# Side-chain changes in an antibody Fv modelled against holo-[acyl-carrier-protein] synthase

The target was holo-[acyl-carrier-protein] synthase from an Acidimicrobiaceae bacterium.

Target sequence: MSTRSSILFKVVSIRTGIDILEVHRMRESILRTPNLRERLFFESEISFAYARANPYGALAARFCAKEAAMKALGKGMRGARFREIEVIRLPTGEPTLRFFGGAKETFLELGVVSLSVSMSHSETIASALCAFVIDEEVTPRS

Starting Fv, numbered sequentially along each chain: VH: QVQLQESGPGLVAPSQSLSITCTVSGFSLTISYVNWVRQPPGKGLEWLGMISNSGKAYYNSALKSRLSISKDNSKSQVFLKMNSLHTDDTARYYCARSVYLVIKYWGQGTTVTVSS VL: DIVLTQSPASLSASVGETVTITCRASGNVDGFLAWYQQKQGKSPQLLVYYADSLADGVPSRFSGSGSGTQYSLKINSLQPDDFGSYYCQHSYGLWTFGGGTKLEIK

Here is the predicted structure of the unmutated complex.
């Protein structure tokens, strides 16, 4: 019956996540809980942050970036998954993300063609946004 | 369904310029990066550069002074230009689509010979 | 720029053998490393990306591993279709390819 092509459309979709965190909450949590910093952050992220004038602002921003990425992945993620997402600063200074474990599996399943992450912080507030661009194929239903 | 097809001059004299067109289908240039890679006969792959979805070009640092990459989104075409050709620029030239830091889709390539 | 050094440059092996090809980076590439297979007269094809993720349709006898500056591609139980050239490539900063490894039938 049908003479339809196997592939008729390409569709672009966007998945996003955003997160905001008070810097003092990051500071208080790290100071209170032994090894929390190392459970949440990679050595590269810690080294970057502690080279800054406001290390807890930089850590809070990275926490927000990981949370934003988890939201863009669309899975309910627990705190233990923070070590599955690494904030990378490319030689150009541009931030990007590297994924591991379950987060990597989900990221690969989504078929992301482009990723943007943006972070910012003040003395008191940190925020981040993550966007995935996904190239999907859509076939008409008969 | 993603397809890239290179079209080039075949034979070019030394000191002249090379122009190659990559025509793409199955994806939009407004959302993807396209790379240029070449391979001299019997030798390895050499990344030449890429053009971003926004039109910003990045180049192999050793070749940057001789390269220009541009595109026309409405025609689904990417252009490579290389000036001041040497016989060493004889190679098969590929365009390739990358998806988040990975070259996933390759054209078939076009051979360019630089000879008098 | 980060330079990738592949070894060996060429390798002869028999069907059924297991081989390992290495790729050493002059600086950390943070797992943004891919492996390509190229058969004579054909375009390269993606085998492995993000250091250890197999591309669709690639047999499980291929595996990638490594981190930081050292990466490997392992091919278990070589098949006739596996002979050809192999390249590593990083996408950290400006991109580069390794020099390649030619895998030939012994």
């Amino acid at each position: 019956m049908s003479t339809r092509s196997s592939i008729l459309f390409k569709v672009v979709s966007i998945r996003t996540g955003i997160d905001i965190l008070e810097v003092h909450r990051m500071r208080e949590s790290i100071l209170r809980t032994p090894n929390l910093r190392e459970r949440l952050f990679f050595e590269s992220e810690i080294s970057f942050a502690y080279a800054r004038a406001n290390p807890y602002g930089a850590l809070a921003a990275r926490f927000c970036a990981k949370e934003a990425a988890m939201k863009a992945l669309g899975k309910g993620m627990r705190g233990a998954r923070f070590r599955e997402i690494e904030v990378i600063r490319l030689p150009t200074g541009e931030p990007t993300l590297r994924f591991f474990g379950g987060a990597k599996e989900t990221f690969l399943e989504l078929g992301v063609v482009s990723l943007s992450v943006s972070m910012s912080h003040s003395e008191t507030i940190a925020s981040a946004l993550c966007a995935f661009v996904i190239d999907e194929e859509v076939t008409p239903r008969s | 369904q993603v397809q890239l097809q290179e079209s080039g001059p075949g034979l070019v004299a030394p000191s002249q310029s090379l122009s190659i067109t990559c025509t793409v289908s199955g994806f939009s240039l407004t959302i993807s990066y396209v790379n240029w890679v070449r391979q001299p006969p019997g030798k390895g792959l050499e990344w030449l550069g890429m053009i971003s979805n926004s039109g910003k070009a990045y180049y192999n640092s050793a070749l940057k002074s001789r390269l220009s990459i541009s595109k026309d989104n409405s025609k689904s075409q990417v252009f490579l230009k290389m000036n001041s050709l040497h016989t060493d620029d004889t190679a098969r030239y590929y365009c390739a689509r990358s998806v988040y830091l990975v070259i996933k889709y390759w054209g078939q390539g076009t051979t360019v010979t630089v000879s008098s | 720029d980060i330079v990738l050094t592949q070894s060996p440059a060429s390798l002869s092996a028999s069907v059924g053998e297991t081989v390992t090809i290495t790729c050493r980076a002059s600086g950390n590439v943070d797992g943004f490393l891919a492996w390509y297979q190229q058969k004579q007269g054909k375009s390269p094809q993606l085998l492995v990306y993000y250091a250890d993720s197999l591309a669709d349709g690639v047999p499980s006898r291929f595996s990638g591993s490594g981190s930081g500056t050292q990466y490997s591609l392992k091919i278990n139980s070589l098949q006739p279709d596996d002979f050809g050239s192999y390249y590593c490539q990083h996408s950290y900063g400006l991109w580069t390819f390794g020099g390649g490894t030619k895998l030939e039938i012994k």

All structures and binding outcomes were computed, and none was tested experimentally.

## Heavy-chain G26→R and Y100→Q, light-chain D30→S

This variant was predicted to bind less well than the starting design. Heavy-chain Y100 had packed against target F107 and L115, hydrogen-bonded to T96 and the L97 backbone, and paired its own backbone with that of V113. Heavy-chain G26 had only grazed the target, while light-chain D30 had made a backbone hydrogen bond with target R98. The variant could not be placed reliably, and no single change could be blamed.

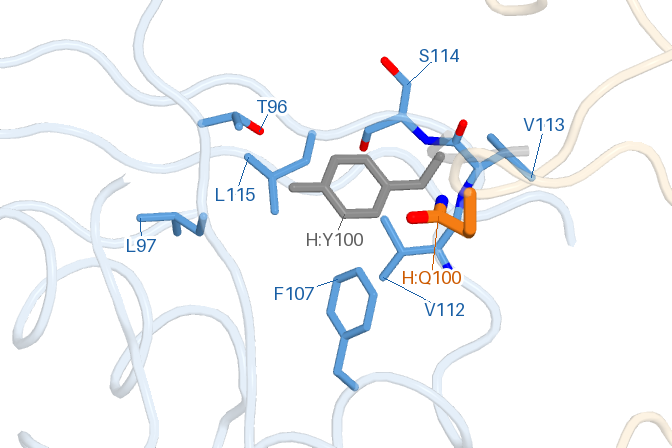
Heavy-chain Y100→Q overlaid on the earlier pose near target T96, F107 and L115, with the old side chain gray, the new one orange and target residues blue. These views use one predicted model apiece and draw its polar contacts as dashes; the description keeps to bonds found in a majority of the models.

## Heavy-chain Y100→I

Introduced alone, Y100→I produced a predicted loss in binding. No dependable pose was found. Isoleucine is hydrophobic but shorter than tyrosine and branched near the backbone, suggesting that hydrophobicity alone could not replace the ring against target F107 and L115.

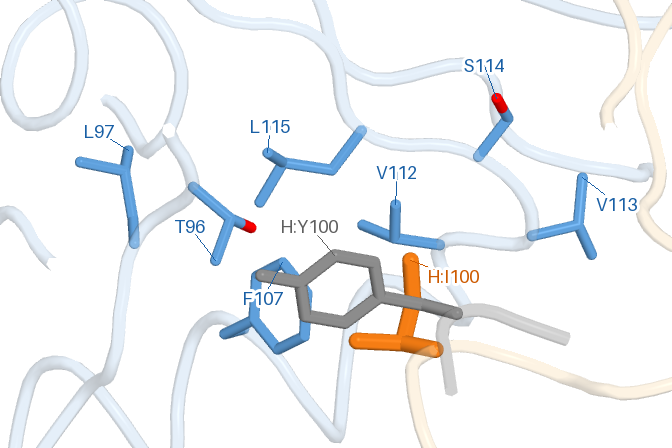
Heavy-chain Y100→I with target T96, F107 and L115.

## Light-chain G31→R, F32→W and Y92→R

With these changes, binding was expected to be poorer. Light-chain F32 had rested on target I88 and R98, and light-chain Y92 on target L90 and P91, while light-chain G31 had lain at the edge of target R98. The variant's placement was uncertain. A larger ring and added positive charge near R98 may have suited this surface poorly, but their effects were not separated.

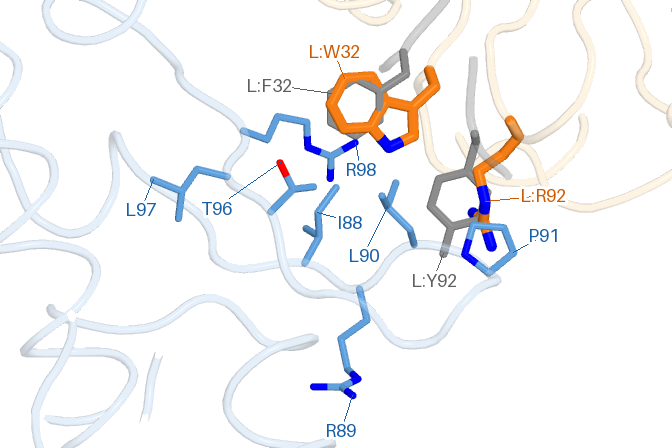
Light-chain F32→W and Y92→R with target I88, L90, P91 and R98.

## Heavy-chain Y100→V, light-chain D52→E and G93→I

The computed outcome, again relative to the starting design, was a loss. No reliable complex emerged. Valine removed the heavy-chain ring, glutamate lengthened the light-chain side chain that had formed a salt bridge with target K104, and isoleucine added bulk beside target L90 and P91. Given the isoleucine result at heavy-chain position 100, valine was a plausible contributor.

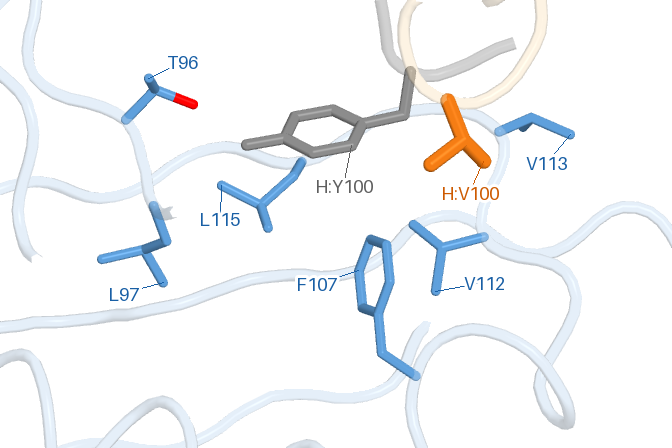
Heavy-chain Y100→V overlaid on the earlier pose, with target F107, V113 and L115.

## Heavy-chain Y33→S, A57→T and L101→K

This combination gave a large predicted gain and became the working design. None of the original residues had touched the target consistently. Afterwards, heavy-chain K101 packed against target T96, while heavy-chain S33 and T57 made no persistent contact. This modest addition did not explain the size of the gain, which could not be credited to any one change.

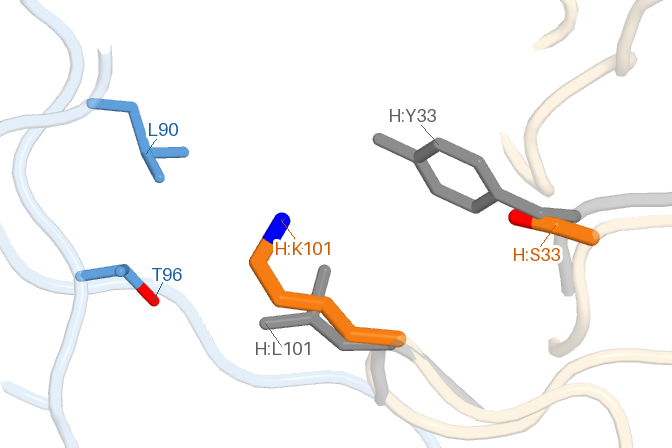
Heavy-chain L101→K and Y33→S with target L90 and T96.

## Heavy-chain I31→E, N53→T and Y100→A

The modelled binder was greatly impaired relative to the working design. It adopted a different pose, in which heavy-chain A100 had no lasting contact. Heavy-chain I31 had packed against target V12, V133 and D135, whereas the glutamate only brushed target R141. Heavy-chain position 53 exchanged a marginal contact with target S114 for one with E137. Removing the ring and putting an acid on a largely nonpolar patch beside D135 may both have disfavored the earlier pose.

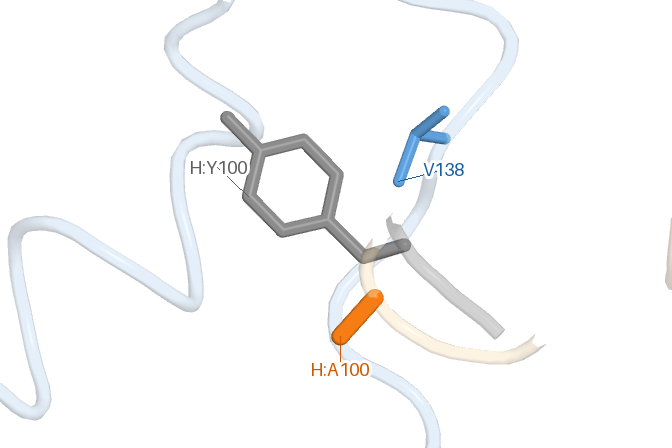
Heavy-chain Y100→A with target V138, the earlier binder being overlaid on the variant's pose.

## Heavy-chain Y100→K

The Y100→K variant was predicted to be far less able to bind. It had no well-defined pose. Lysine has length but lacks a flat ring, and its charge would probably be costly to bury against target F107 and L115.

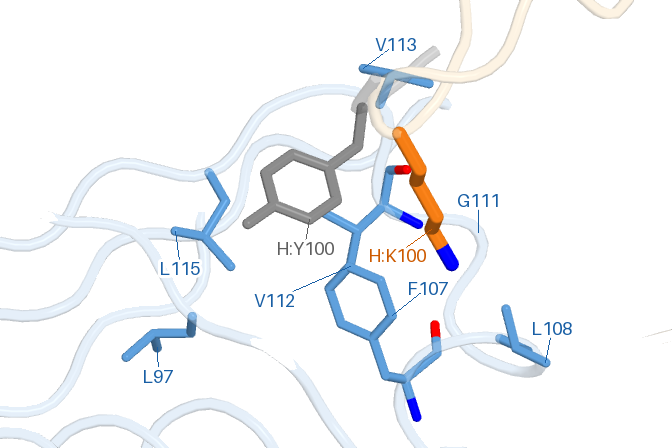
Heavy-chain Y100→K overlaid on the earlier pose, with target L97, F107 and L115.

## Light-chain G31→E, Y50→E and G93→W

These changes produced a large predicted loss in binding. Light-chain Y50 had packed against target L108, and the two glycines had made only glancing contacts, G31 with target R98 and G93 with target L90 and P91. The variant could not be positioned with confidence. Glutamate is a poor partner for leucine, though crowding at either former glycine could also have contributed.

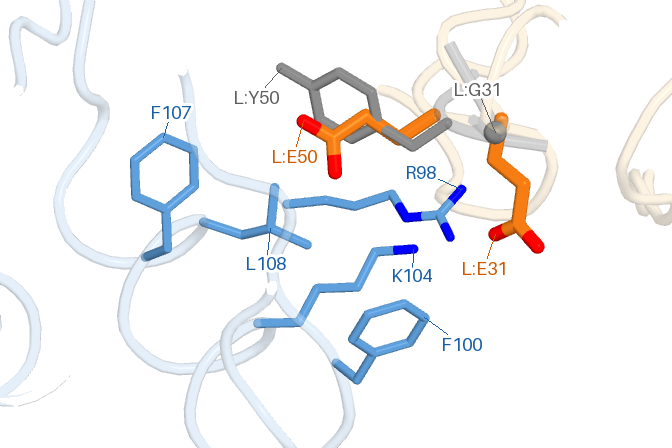
Light-chain Y50→E and G31→E with target R98, K104, F107 and L108.

## Light-chain D30→R

With D30→R, binding was expected to be better, and the change entered the working design. The aspartate had sat close to the like charge of target E86. Arginine formed a salt bridge with E86 and a hydrogen bond to target S44, while retaining the packing on I88 and the backbone hydrogen bond with R98. Turning repulsion into attraction probably explained the gain, which came despite heavy-chain K101 losing contact with target T96.

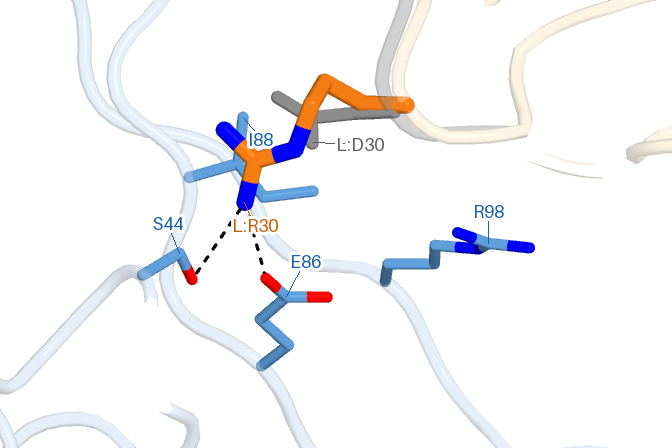
Light-chain D30→R with target S44, E86, I88 and R98.

## Heavy-chain K56→S

The computed outcome for K56→S was essentially neutral, and the working design kept its lysine. Neither side chain made sustained contact with the target in this comparison, consistent with the lack of effect.

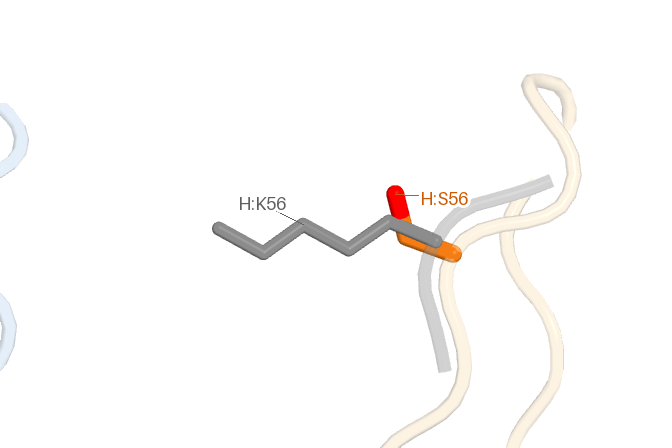
Heavy-chain K56→S, with no target residue close enough to be drawn.

## Heavy-chain Y100→F, light-chain Y92→S and G93→E

This combination gave a predicted loss. Heavy-chain F100 kept the packing on target F107 and L115 and the backbone pairing with V113, but lost the hydrogen bonds to T96 and L97. Light-chain S92 gave up tyrosine's hydrogen bond to the target R89 backbone and scarcely reached L90 and P91, although light-chain E93 now packed on P91. Light-chain R30 also lost its bonds to target S44 and E86. Weaker light-chain contacts may have been responsible, but no change was isolated.

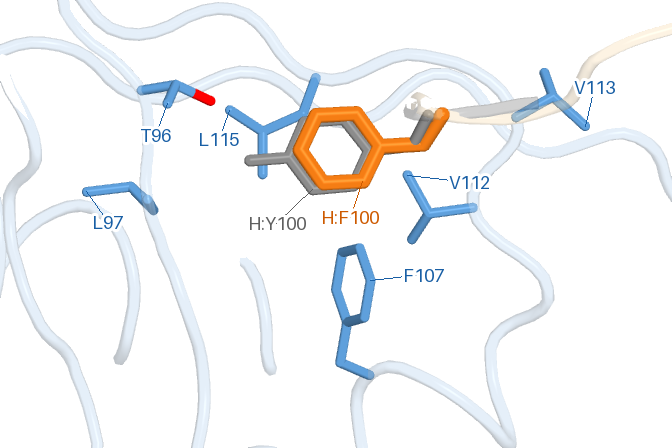
Heavy-chain Y100→F with target T96, L97, F107 and L115.

## Heavy-chain R97→Y, light-chain D52→W and S53→F

The modelled binder was severely impaired. No trustworthy pose remained. Heavy-chain R97 had formed a salt bridge with target D135, while light-chain D52 and S53 had engaged target K104 through a salt bridge and a hydrogen bond. Bulky, uncharged rings presumably could not replace these polar pairings, although their individual importance remained unresolved.

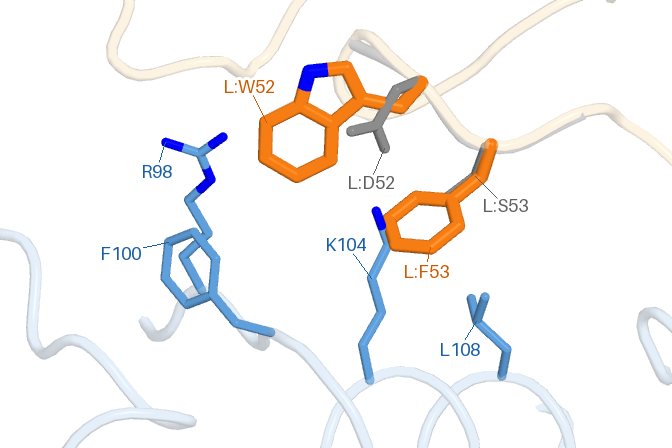
Light-chain S53→F and D52→W overlaid on the earlier pose, with target R98, F100, K104 and L108.

## Light-chain Y50→R

The Y50→R variant was predicted to bind much less well. The tyrosine had lain against K104, F107 and L108 on a target helix, and without it the complex could not be modelled reliably. Together with the earlier glutamate variant, this suggested a need for ring packing that neither charge could supply. Arginine may also have been repelled by K104.

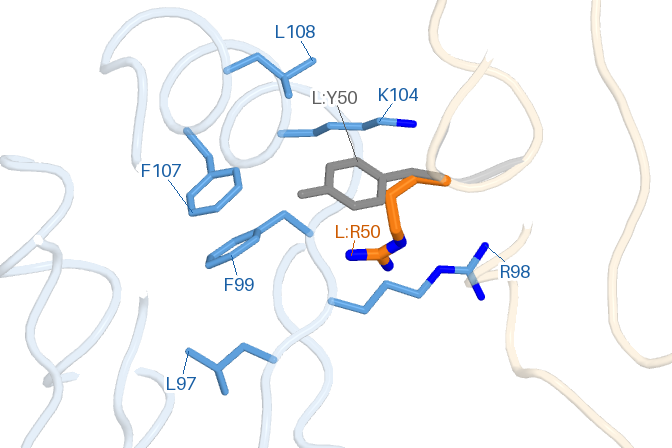
Light-chain Y50→R overlaid on the earlier pose, with target K104, F107 and L108.

## Light-chain Y92→F

Introduced into the working design, Y92→F produced little net change in predicted binding and was not retained. Phenylalanine lost the hydrogen bond to the target R89 backbone, but still packed on L90 and P91 and also reached I88. The hydroxyl thus appeared dispensable when the ring remained.

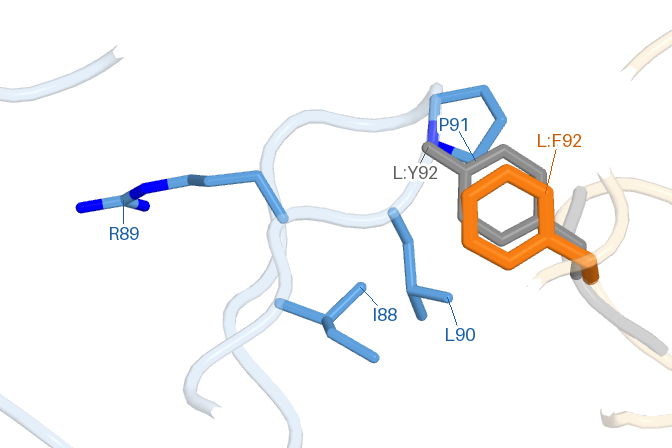
Light-chain Y92→F with target I88, R89, L90 and P91.

## Heavy-chain Y100→F, light-chain W95→Y

With this pair, binding was expected to be better, and both changes were carried forward. Heavy-chain F100 again preserved the contacts with target F107, L115 and V113 without tyrosine's hydrogen bonds to T96 and L97. Light-chain position 95 had no regular target contact before or after. Heavy-chain K101 gained packing on target L90, while light-chain Y92 lost its bond to the target R89 backbone. These contacts did not clearly explain the gain, and neither change could be credited alone.

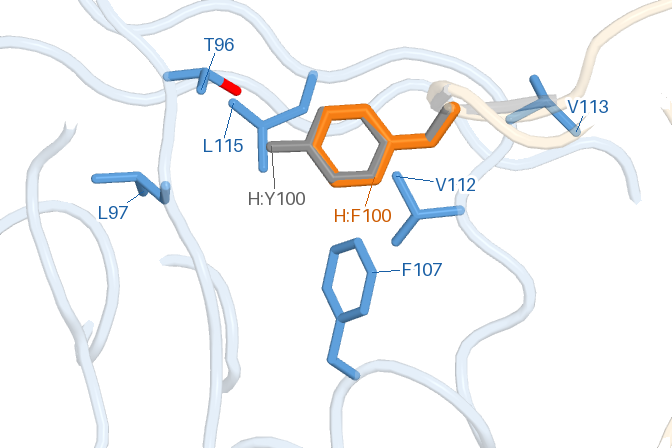
Heavy-chain Y100→F with target F107, V113 and L115.

## The final design and what the target favored

The best design carried heavy-chain Y33→S, A57→T, Y100→F and L101→K, and light-chain D30→R and W95→Y. It had a confidently modelled interface and was predicted to bind far better than the start.

Final sequence: VH: QVQLQESGPGLVAPSQSLSITCTVSGFSLTISSVNWVRQPPGKGLEWLGMISNSGKTYYNSALKSRLSISKDNSKSQVFLKMNSLHTDDTARYYCARSVFKVIKYWGQGTTVTVSS VL: DIVLTQSPASLSASVGETVTITCRASGNVRGFLAWYQQKQGKSPQLLVYYADSLADGVPSRFSGSGSGTQYSLKINSLQPDDFGSYYCQHSYGLYTFGGGTKLEIK

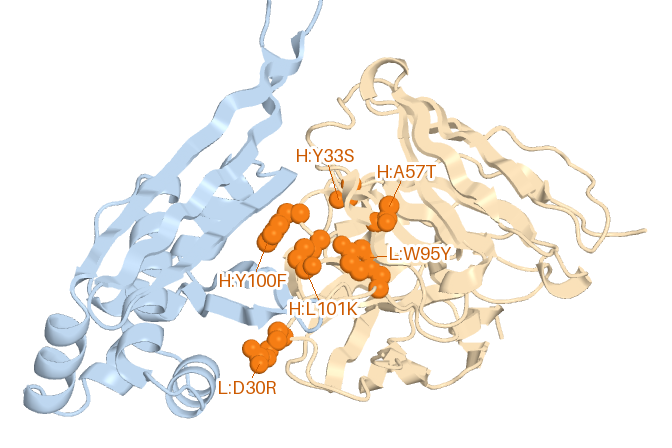
The whole final complex, with the target pale blue, the binder pale orange and side chains that differ from the start shown as orange spheres.

The predictions favored an aromatic ring, tyrosine or phenylalanine, at heavy-chain position 100 against target F107 and L115. They also favored tyrosine at light-chain position 50 against target L108, and either ring at light-chain position 92 against target L90 and P91. Further packing, never tested by single changes, came from heavy-chain I31 on target V12 and V133, heavy-chain V99 on target V113, light-chain F32 on target I88 and light-chain Y49 on target L108.

Around this packing, the models favored complementary charges, most clearly light-chain R30 opposite target E86. Heavy-chain R97 paired with target D135, and light-chain D52 and S53 with target K104. Heavy-chain K56 and Y58 engaged target E94 in the final model, although the lysine had earlier appeared replaceable. Heavy-chain S33, T57 and K101 were favored as a group, as was light-chain Y95 together with heavy-chain F100.

The predictions argued against small, aliphatic or charged replacements at heavy-chain position 100, a charge at light-chain position 50, an acid facing target E86, and exchanging the polar partners of target D135 and K104 together for bulky rings.